# Side-chain swaps in a nanobody against dynein axonemal light chain 1

The target is dynein axonemal light chain 1 from Hexamitidae.

Target sequence: MSKATSCKDAIKAWAAKTGQKPEEAEVIKLFYQFPPIERMDASLSTLKGCVHLSLSSNNIDRIAGLNSLPNLKILSLGRNLIKRIEGLDGVKDTLEQLWISYNMIEKLAPLISLKRLRCLFIGNNLIASFGEVERLAELPDLQELVLIGNPLHQQHASTGNWRREVVRRLPGLKKLDGLPVTDDDRE

Starting nanobody (VHH) sequence: QVQLQESGGGLVQAGGSLRLSCAASGRPISKYSMGWYRQAPGKEREFVATINRYGSTDYADSVKGRFTISRDNAKNTVYLQMNSLKPEDTAVYYCAASEDELSSSIRSERYFDYWGQGTQVTVSS

Predicted structure:
């Protein structure tokens, strides 16, 4: 009962359920394992064809095991126990979207190596300063950002200037918190 | 496990309107990205519209400006308002939900995990 589902066993169960070969599949969904996955490990690097990997709604507290995923563009880690962005160097040349809402992340600087990142969903985390948001300006392709539900958003939601303050620091942004960036947000 | 049930389909003349509803049970739709897809006879299922958990929407070019997707989390229901209907809109319309938090740019049905039974929309000329 207390034993977590390993990534290896989750992949094996997924393959049995879908009839697909894990090393060739483009979309692999390992969300909501029972018992939840606690550790990402090297078995994930066997997923050579994977374009979209989902590990959402587990008990993962450390990003790891992604050293050899040459095609990965979309990584979903929402609703886990992650405190730090790390372990993404192996996918930095391909990753376009990171969906990591409902975690415990405070620092965004580690994301700057993800030069292909277009979409970052990081709502309901622990981001508390615009100093962290400013680091995202180093991401040349970032277009879509979700920050709602972080302490920073909660501190500024009633002031009427939340969107303007984010967009001032990230002028290339196209969508914020689900809504298109407008001319009013840019002033 | 969420279960989805579409309703509101029917026969309508070209230029008319219909509103489709997708009632969810089992789990709150506030936890899902939602979408509408359609399948005409002899055709593959195609993307119509999506709405993610934050309210961001996307539409197929063929329906943009005529169709509106919306969600009412309190009623656990997703809607598709279809205006200015054309005969080529004739299809079975399916509601879908994704366990993952999806960006609005995701259109492929492979990202959706739960599907309704479908409701027929027939647009006569």
């Amino acid at each position: 009962m207390s034993k977590a589902t390993s990534c290896k066993d989750a992949i094996k169960a997924w393959a049995a359920k879908t009839g697909q070969k894990p090393e060739e599949a483009e979309v692999i969904k390992l969300f909501y394992q029972f018992p939840p996955i606690e550790r990402m490990d090297a078995s994930l690097s066997t997923l050579k064809g994977c374009v979209h990997l989902s590990l959402s709604s587990n008990n993962i507290d450390r990003i790891a095991g992604l050293n050899s995923l040459p095609n990965l563009k979309i990584l979903s880690l929402g609703r886990n126990l992650i405190k730090r962005i790390e372990g993404l160097d192996g996918v930095k040349d391909t990753l376009e979207q990171l969906w990591i809402s409902y975690n415990m992340i405070e620092k965004l600087a580690p994301l700057i190596s993800l030069k292909r990142l277009r979409c970052l969903f990081i709502g309901n985390n622990l981001i508390a300063s615009f100093g962290e948001v400013e680091r995202l300006a180093e991401l040349p392709d970032l277009q879509e950002l979700v920050l709602i539900g972080n302490p920073l958003h909660q501190q500024h939601a009633s002031t009427g200037n939340w969107r303007r303050e984010v967009v001032r620091r990230l002028p290339g942004l196209k969508k914020l918190d689900g809504l298109p960036v407008t001319d009013d947000d840019r002033e | 496990q969420v279960q989805l049930q579409e309703s509101g389909g029917g026969l309508v003349q070209a230029g008319g309107s219909l509103r489709l509803s997708c009632a969810a049970s089992g789990r709150p739709i506030s936890k899902y990205s939602m979408g509408w897809y359609r399948q005409a006879p002899g055709k593959e299922r195609e993307f119509v519209a999506t709405i993610n958990r934050y309210g961001s929407t996307d539409y197929a070019d063929s329906v943009k400006g005529r169709f509106t997707i919306s969600r009412d989390n309190a009623k656990n229901t997703v809607y598709l308002q279809m205006n200015s209907l054309k005969p080529e809109d004739t299809a079975v319309y399916y509601c879908a939900a994704s366990e993952d938090e999806l960006s609005s740019s995701i259109r492929s049905e492979r990202y959706f995990d739960y599907w309704g039974q479908g409701t027929q929309v027939t647009v006569s000329s």

The site spans several strands and their adjoining loops. Here the target presents aromatic side chains (Phe31, Tyr32, Trp99, Phe121) among serines and charged residues (Glu26, Lys29, Arg79, Glu144, Lys175). Numbering is sequential along each chain and follows no antibody scheme.

All structures are modelled, so every effect on binding is a prediction, not a measurement. Each step applies one or more swaps to the template, the best nanobody so far, and is judged against it.

## Asp113Ile

Asp113 in the binder's CDR3 rests against target Lys29 and Phe31 and forms a salt bridge with the lysine. In terms of predicted binding, Asp113Ile is a large setback, and the template stands. The variant has no reliable pose, so its contacts cannot be read, but removing the charge that pairs with Lys29 is a plausible cause.

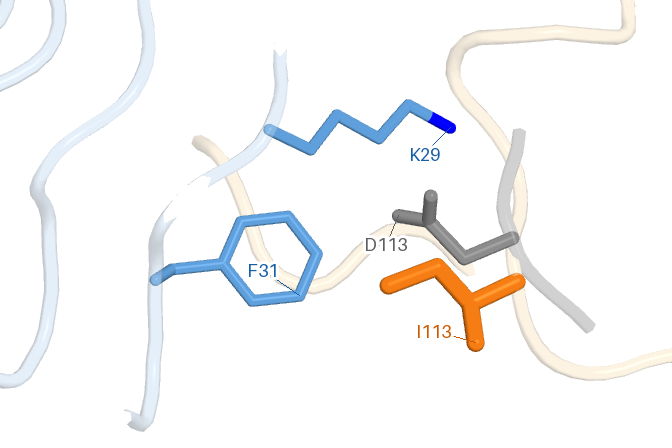
Asp113Ile beside target Lys29 and Phe31, with the old side chain gray, the new one orange and target residues blue. Dashes in these pictures mark polar contacts in a single prediction; the text follows the consensus of the predictions, so the two can differ.

## Lys31Tyr and Ser105Thr

Binder Lys31 (CDR1) only grazes target Arg79, as binder Ser105 (CDR3) does target Gln97 and Arg118. If Lys31Tyr and Ser105Thr are made, binding is expected to be better, and both enter the template. The new side chains remain peripheral, but binder Tyr54 now meets target Phe121, and binder Glu101 meets target Trp99. Removing a positive charge near Arg79 may help, although neither swap can be credited alone.

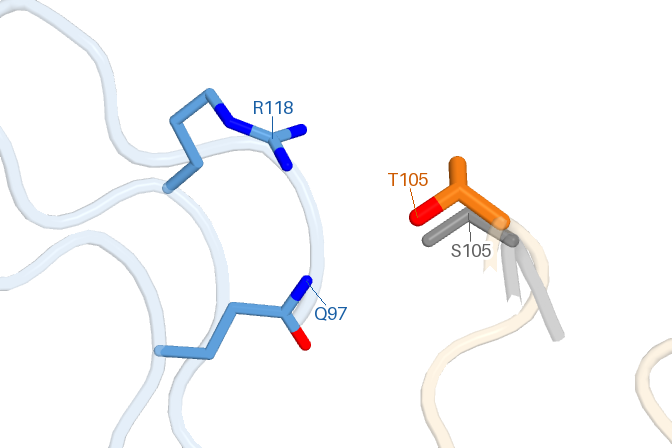
Ser105Thr with target Gln97 and Arg118.

## Met34Phe and Asp58Asn

Neither binder Met34 (CDR1) nor Asp58 (CDR2) touches the target consistently. The predicted effect of Met34Phe with Asp58Asn on affinity is beneficial, and the pair is carried forward. The replacements also make no lasting contact, though binder Ser103 now settles against target Trp99. The contacts do not readily explain the gain, which may reflect an indirect change in loop shape.

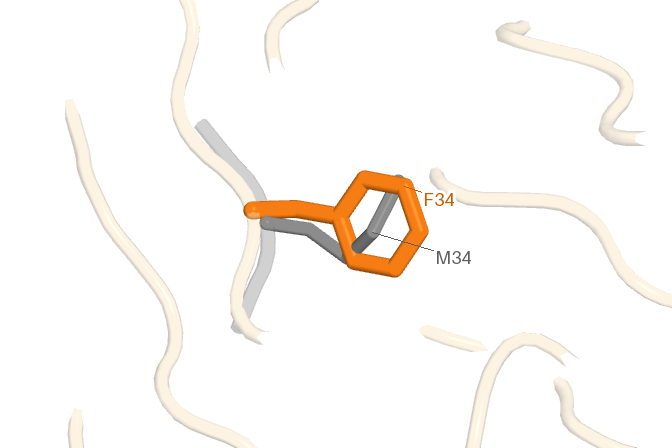
Met34Phe, with no target residue near enough to draw.

## Ser104Ile

Ser104 in CDR3 hydrogen-bonds to target Glu144 and Lys175. In terms of modelled binding, Ser104Ile falls far behind the template and is dropped. Isoleucine still lies against Lys175 but forms none of those bonds. Other contacts also go, including the salt bridge from binder Asp100 to target Lys29. A small hydroxyl group probably suits this charged patch better than a branched hydrocarbon.

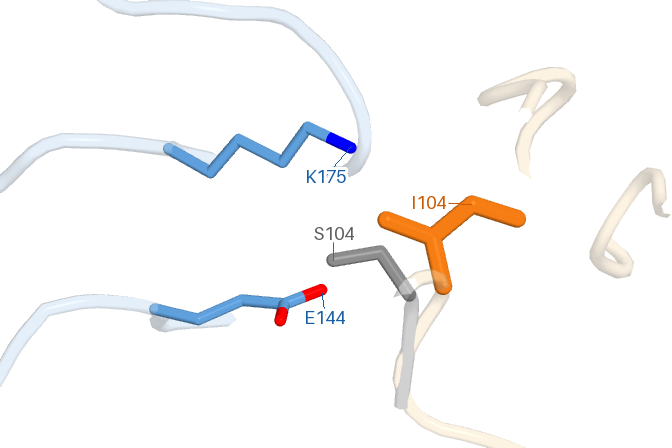
Ser104Ile with target Glu144 and Lys175.

## Ser104Trp and Tyr111Phe

This step changes the same serine along with CDR3 Tyr111, which lies against target Val27, His52 and Ile74 and makes a backbone hydrogen bond to target Lys29. If Ser104Trp and Tyr111Phe are made, binding is predicted to be much poorer, so neither is kept. Tryptophan touches target Glu144 and Lys175 without hydrogen-bonding, while phenylalanine loses only the Ile74 contact. Given the previous step, losing the serine could account for the result.

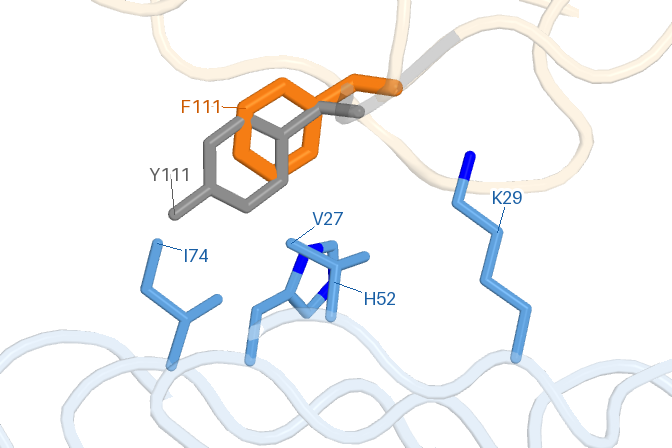
Tyr111Phe with target Val27, Lys29, His52 and Ile74.

## Ser104Trp and Ile106Ser

Binder Ser104, the partner of target Glu144 and Lys175, now changes together with CDR3 Ile106, which leans on target Trp99. The computed effect of Ser104Trp with Ile106Ser on affinity is strongly detrimental, and the template is unchanged. No dependable pose emerges. The pair presumably sacrifices both polar bonding and hydrophobic contact, in unknown shares.

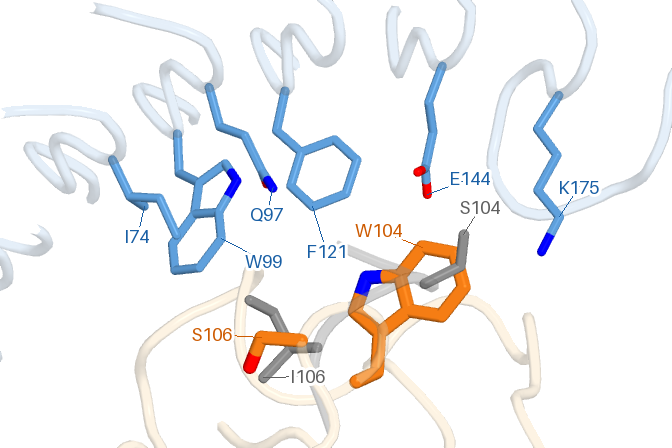
Ser104Trp and Ile106Ser laid onto the earlier design's pose, near target Trp99, Glu144 and Lys175.

## Phe112Leu

Phe112 in CDR3 only brushes target Lys29. In terms of predicted binding, Phe112Leu is neither a gain nor a loss, and the template retains phenylalanine. Leucine is equally marginal to the interface, which may explain the tolerance, even though binder Asp100 loses its salt bridge and binder Glu101 its bond to the backbone of target Ser101.

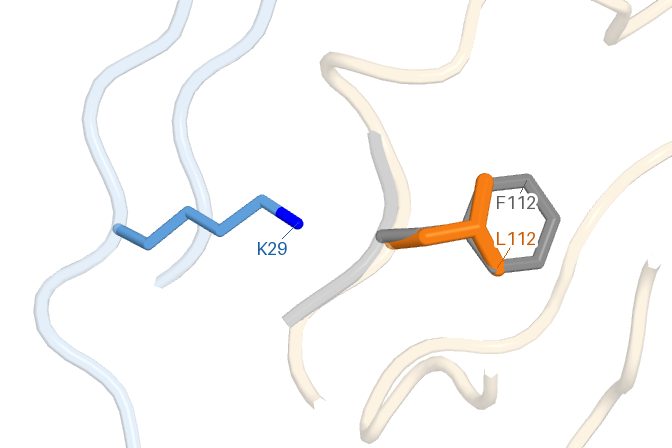
Phe112Leu with target Lys29.

## Gly55Arg and Glu99Asp

Binder Gly55 (CDR2) scarcely reaches target Gly178, while binder Glu99 (CDR3) rests on target Phe31. With Gly55Arg and Glu99Asp, binding is expected to be poorer, and both are set aside. Arginine adds no contact, and aspartate touches target Tyr32 as well as Phe31. However, binder Asp100, Ser103 and Ser104 all lose interactions, suggesting a shift in CDR3 that either swap could cause.

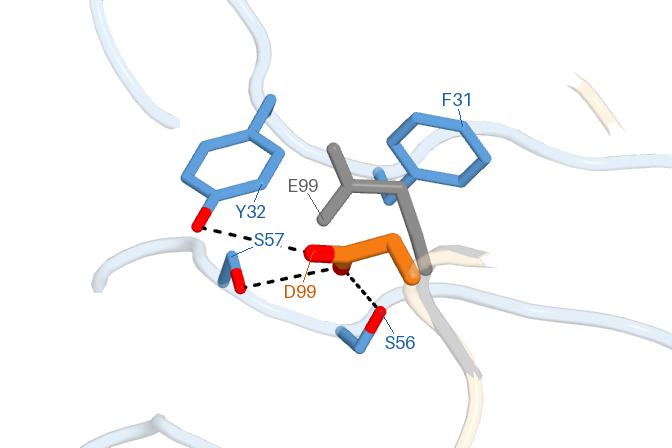
Glu99Asp with target Phe31, Tyr32, Ser56 and Ser57.

## Arg53Pro

Arg53 in CDR2 sits near target Arg79, which is also positive. The predicted effect of Arg53Pro on affinity is beneficial, and proline joins the template. It has no persistent target contact itself, but binder Tyr31 now meets target Tyr102, and binder Glu99 gains a backbone hydrogen bond to Arg79. Relief of charge repulsion probably outweighs some lost contact at binder Ser104.

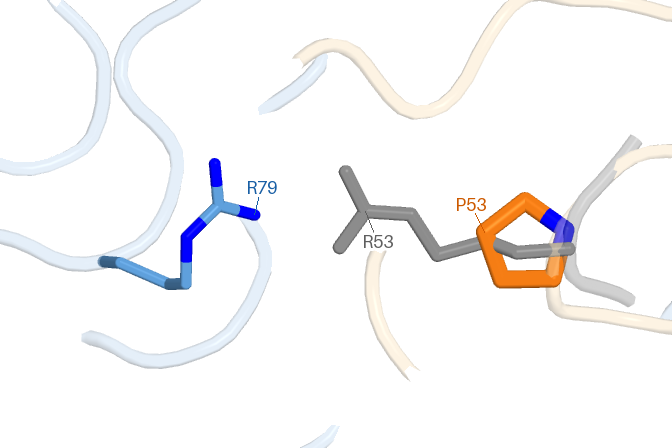
Arg53Pro with target Arg79.

## Ser103Tyr and Arg110Met

In CDR3, Ser103 hydrogen-bonds to target Gln97 and nestles against target Trp99 and Phe121. Binder Arg110 forms a salt bridge with target Glu26 and touches target Val27. In terms of computed binding, Ser103Tyr with Arg110Met is a large decline, and the template stands. Tyrosine contacts target Gln97, Cys119 and Glu144 but loses the hydrogen bond and the aromatic partners, while methionine keeps only Val27. Both crowding and the missing charge pair may contribute.

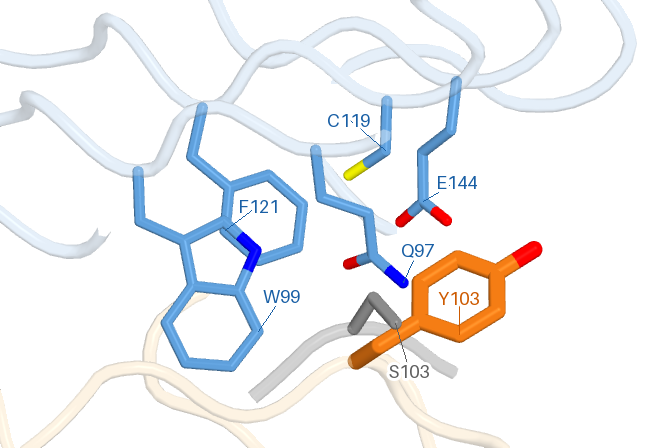
Ser103Tyr with target Gln97, Trp99, Cys119, Phe121 and Glu144.

## Ser104Phe and Tyr111Phe

Binder Ser104 still bonds to target Glu144 and Lys175, and binder Tyr111 still covers target Val27, His52 and Ile74. If Ser104Phe and Tyr111Phe are made, binding is predicted to be far poorer, and the pair is discarded. The ring at 104 touches the serine's partners without hydrogen bonds, and the ring at 111 loses Val27. The serine is again the likelier explanation, although Tyr111Phe has not been tested alone.

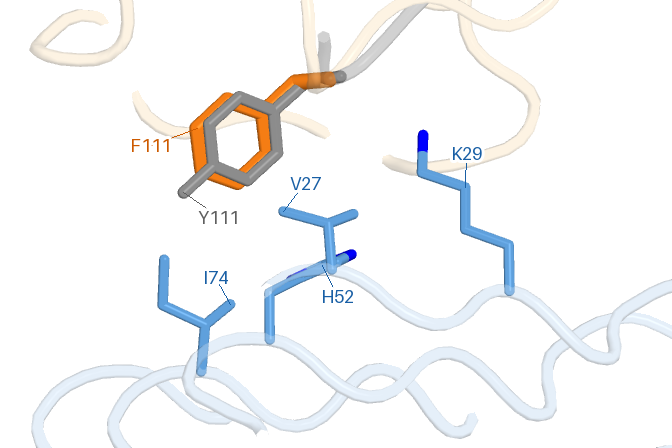
Tyr111Phe among target Val27, Lys29, His52 and Ile74.

## Leu102Tyr

Leu102 in CDR3 lies against target Trp99. The modelled effect of Leu102Tyr on affinity is severely detrimental, so leucine stays. Tyrosine keeps that contact and reaches target His52, but binder Arg27, Tyr54 and Asp100 lose interactions with target Tyr32, Phe121 and Lys29, respectively. Such scattered losses suggest that the larger ring unseats the nanobody.

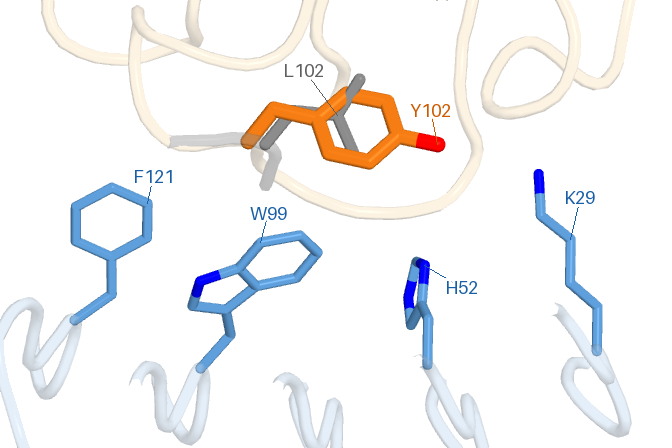
Leu102Tyr with target Lys29, His52, Trp99 and Phe121.

## Ile106Glu

Binder Ile106 also rests on target Trp99. In terms of predicted binding, Ile106Glu is a move backward and is not retained. Glutamate keeps Trp99, touches target Ile74 and hydrogen-bonds to target Gln97, yet binder Tyr54, Glu101 and Ser103 lose contacts. Placing a charge against this largely nonpolar surface may cost more than the new bond returns.

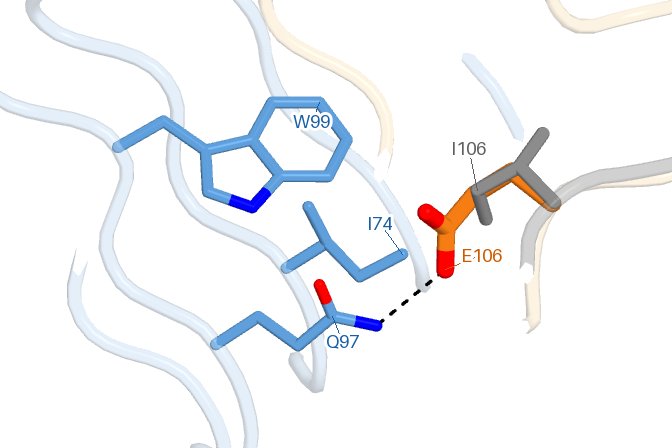
Ile106Glu with target Ile74, Gln97 and Trp99.

## Glu101His and Ser103Asn

CDR3 residues Glu101 and Ser103 both adjoin target Trp99 and Phe121, and they hydrogen-bond to target Ser101 and Gln97, respectively. With Glu101His and Ser103Asn, binding is expected to be much poorer, leaving the template as it is. Histidine retains only Phe121, while asparagine bonds to Gln97 but leaves both rings. The loop probably fits less closely, though the two effects cannot be separated.

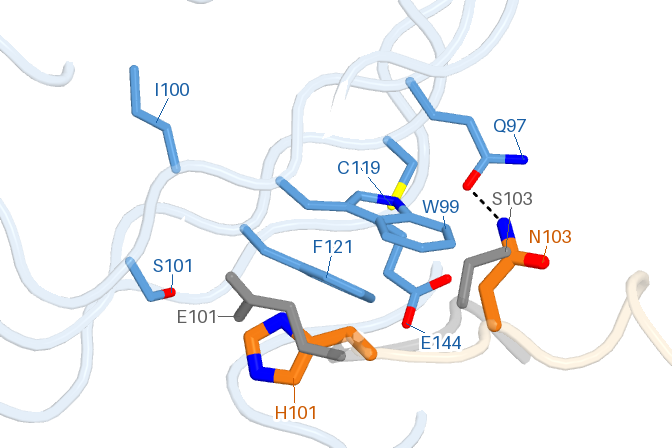
Glu101His and Ser103Asn with target Gln97, Trp99, Ser101 and Phe121.

## Ser103Met

Here binder Ser103, lodged among target Gln97, Trp99 and Phe121, changes alone. The predicted effect of Ser103Met on affinity is strongly detrimental, and serine remains. Methionine touches target Gln97 and Cys119 without a hydrogen bond, and binder Ser104 loses its bond to target Glu144. Every replacement tried at 103 is larger and loses the aromatic contacts, which suggests that space is limiting.

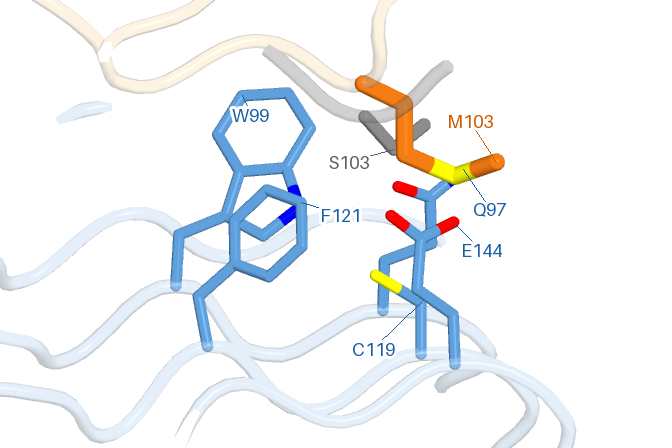
Ser103Met with target Gln97, Trp99, Cys119, Phe121 and Glu144.

## The resulting design and what the target favors

The best design carries Lys31Tyr, Met34Phe, Arg53Pro, Asp58Asn and Ser105Thr. It is predicted to bind far better than the starting nanobody, with a confidently modelled interface.

Final sequence: QVQLQESGGGLVQAGGSLRLSCAASGRPISYYSFGWYRQAPGKEREFVATINPYGSTNYADSVKGRFTISRDNAKNTVYLQMNSLKPEDTAVYYCAASEDELSSTIRSERYFDYWGQGTQVTVSS

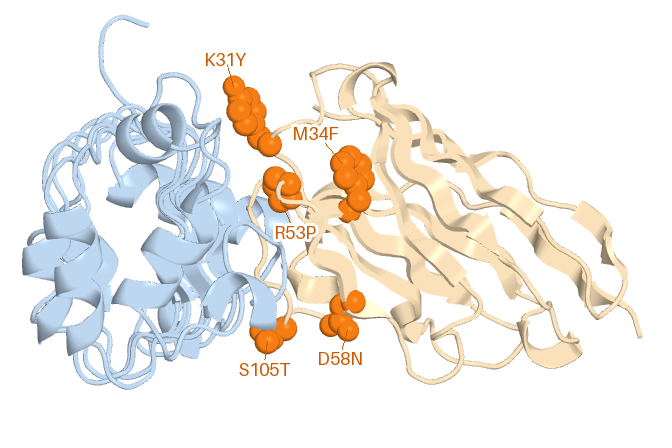
The final complex, with the target pale blue, the binder pale orange and side chains that differ from the start as orange spheres.

The predictions favor preserving the binder's CDR3, which carries most of the interface. Acidic Asp100 and Asp113 pair with target Lys29, aliphatic Leu102 and Ile106 cover target Trp99, and small, polar Ser103 and Ser104 bond to target Gln97, Glu144 and Lys175. Binder Glu101, Arg110 and Tyr111 supply hydrogen bonding, positive charge and an aromatic face, respectively, although they are tested only in paired swaps. Binder Arg27, Tyr54 and Ser56 add hydrogen bonds from the other loops and remain untested.

The predicted gains come from positions with little direct contact, notably in steps that remove positive charge near target Arg79. The models disfavor added bulk at binder positions 102 to 104, a negative charge at 106 and loss of the acid at 113. A new contact appears to be worth little when it disturbs those already in place.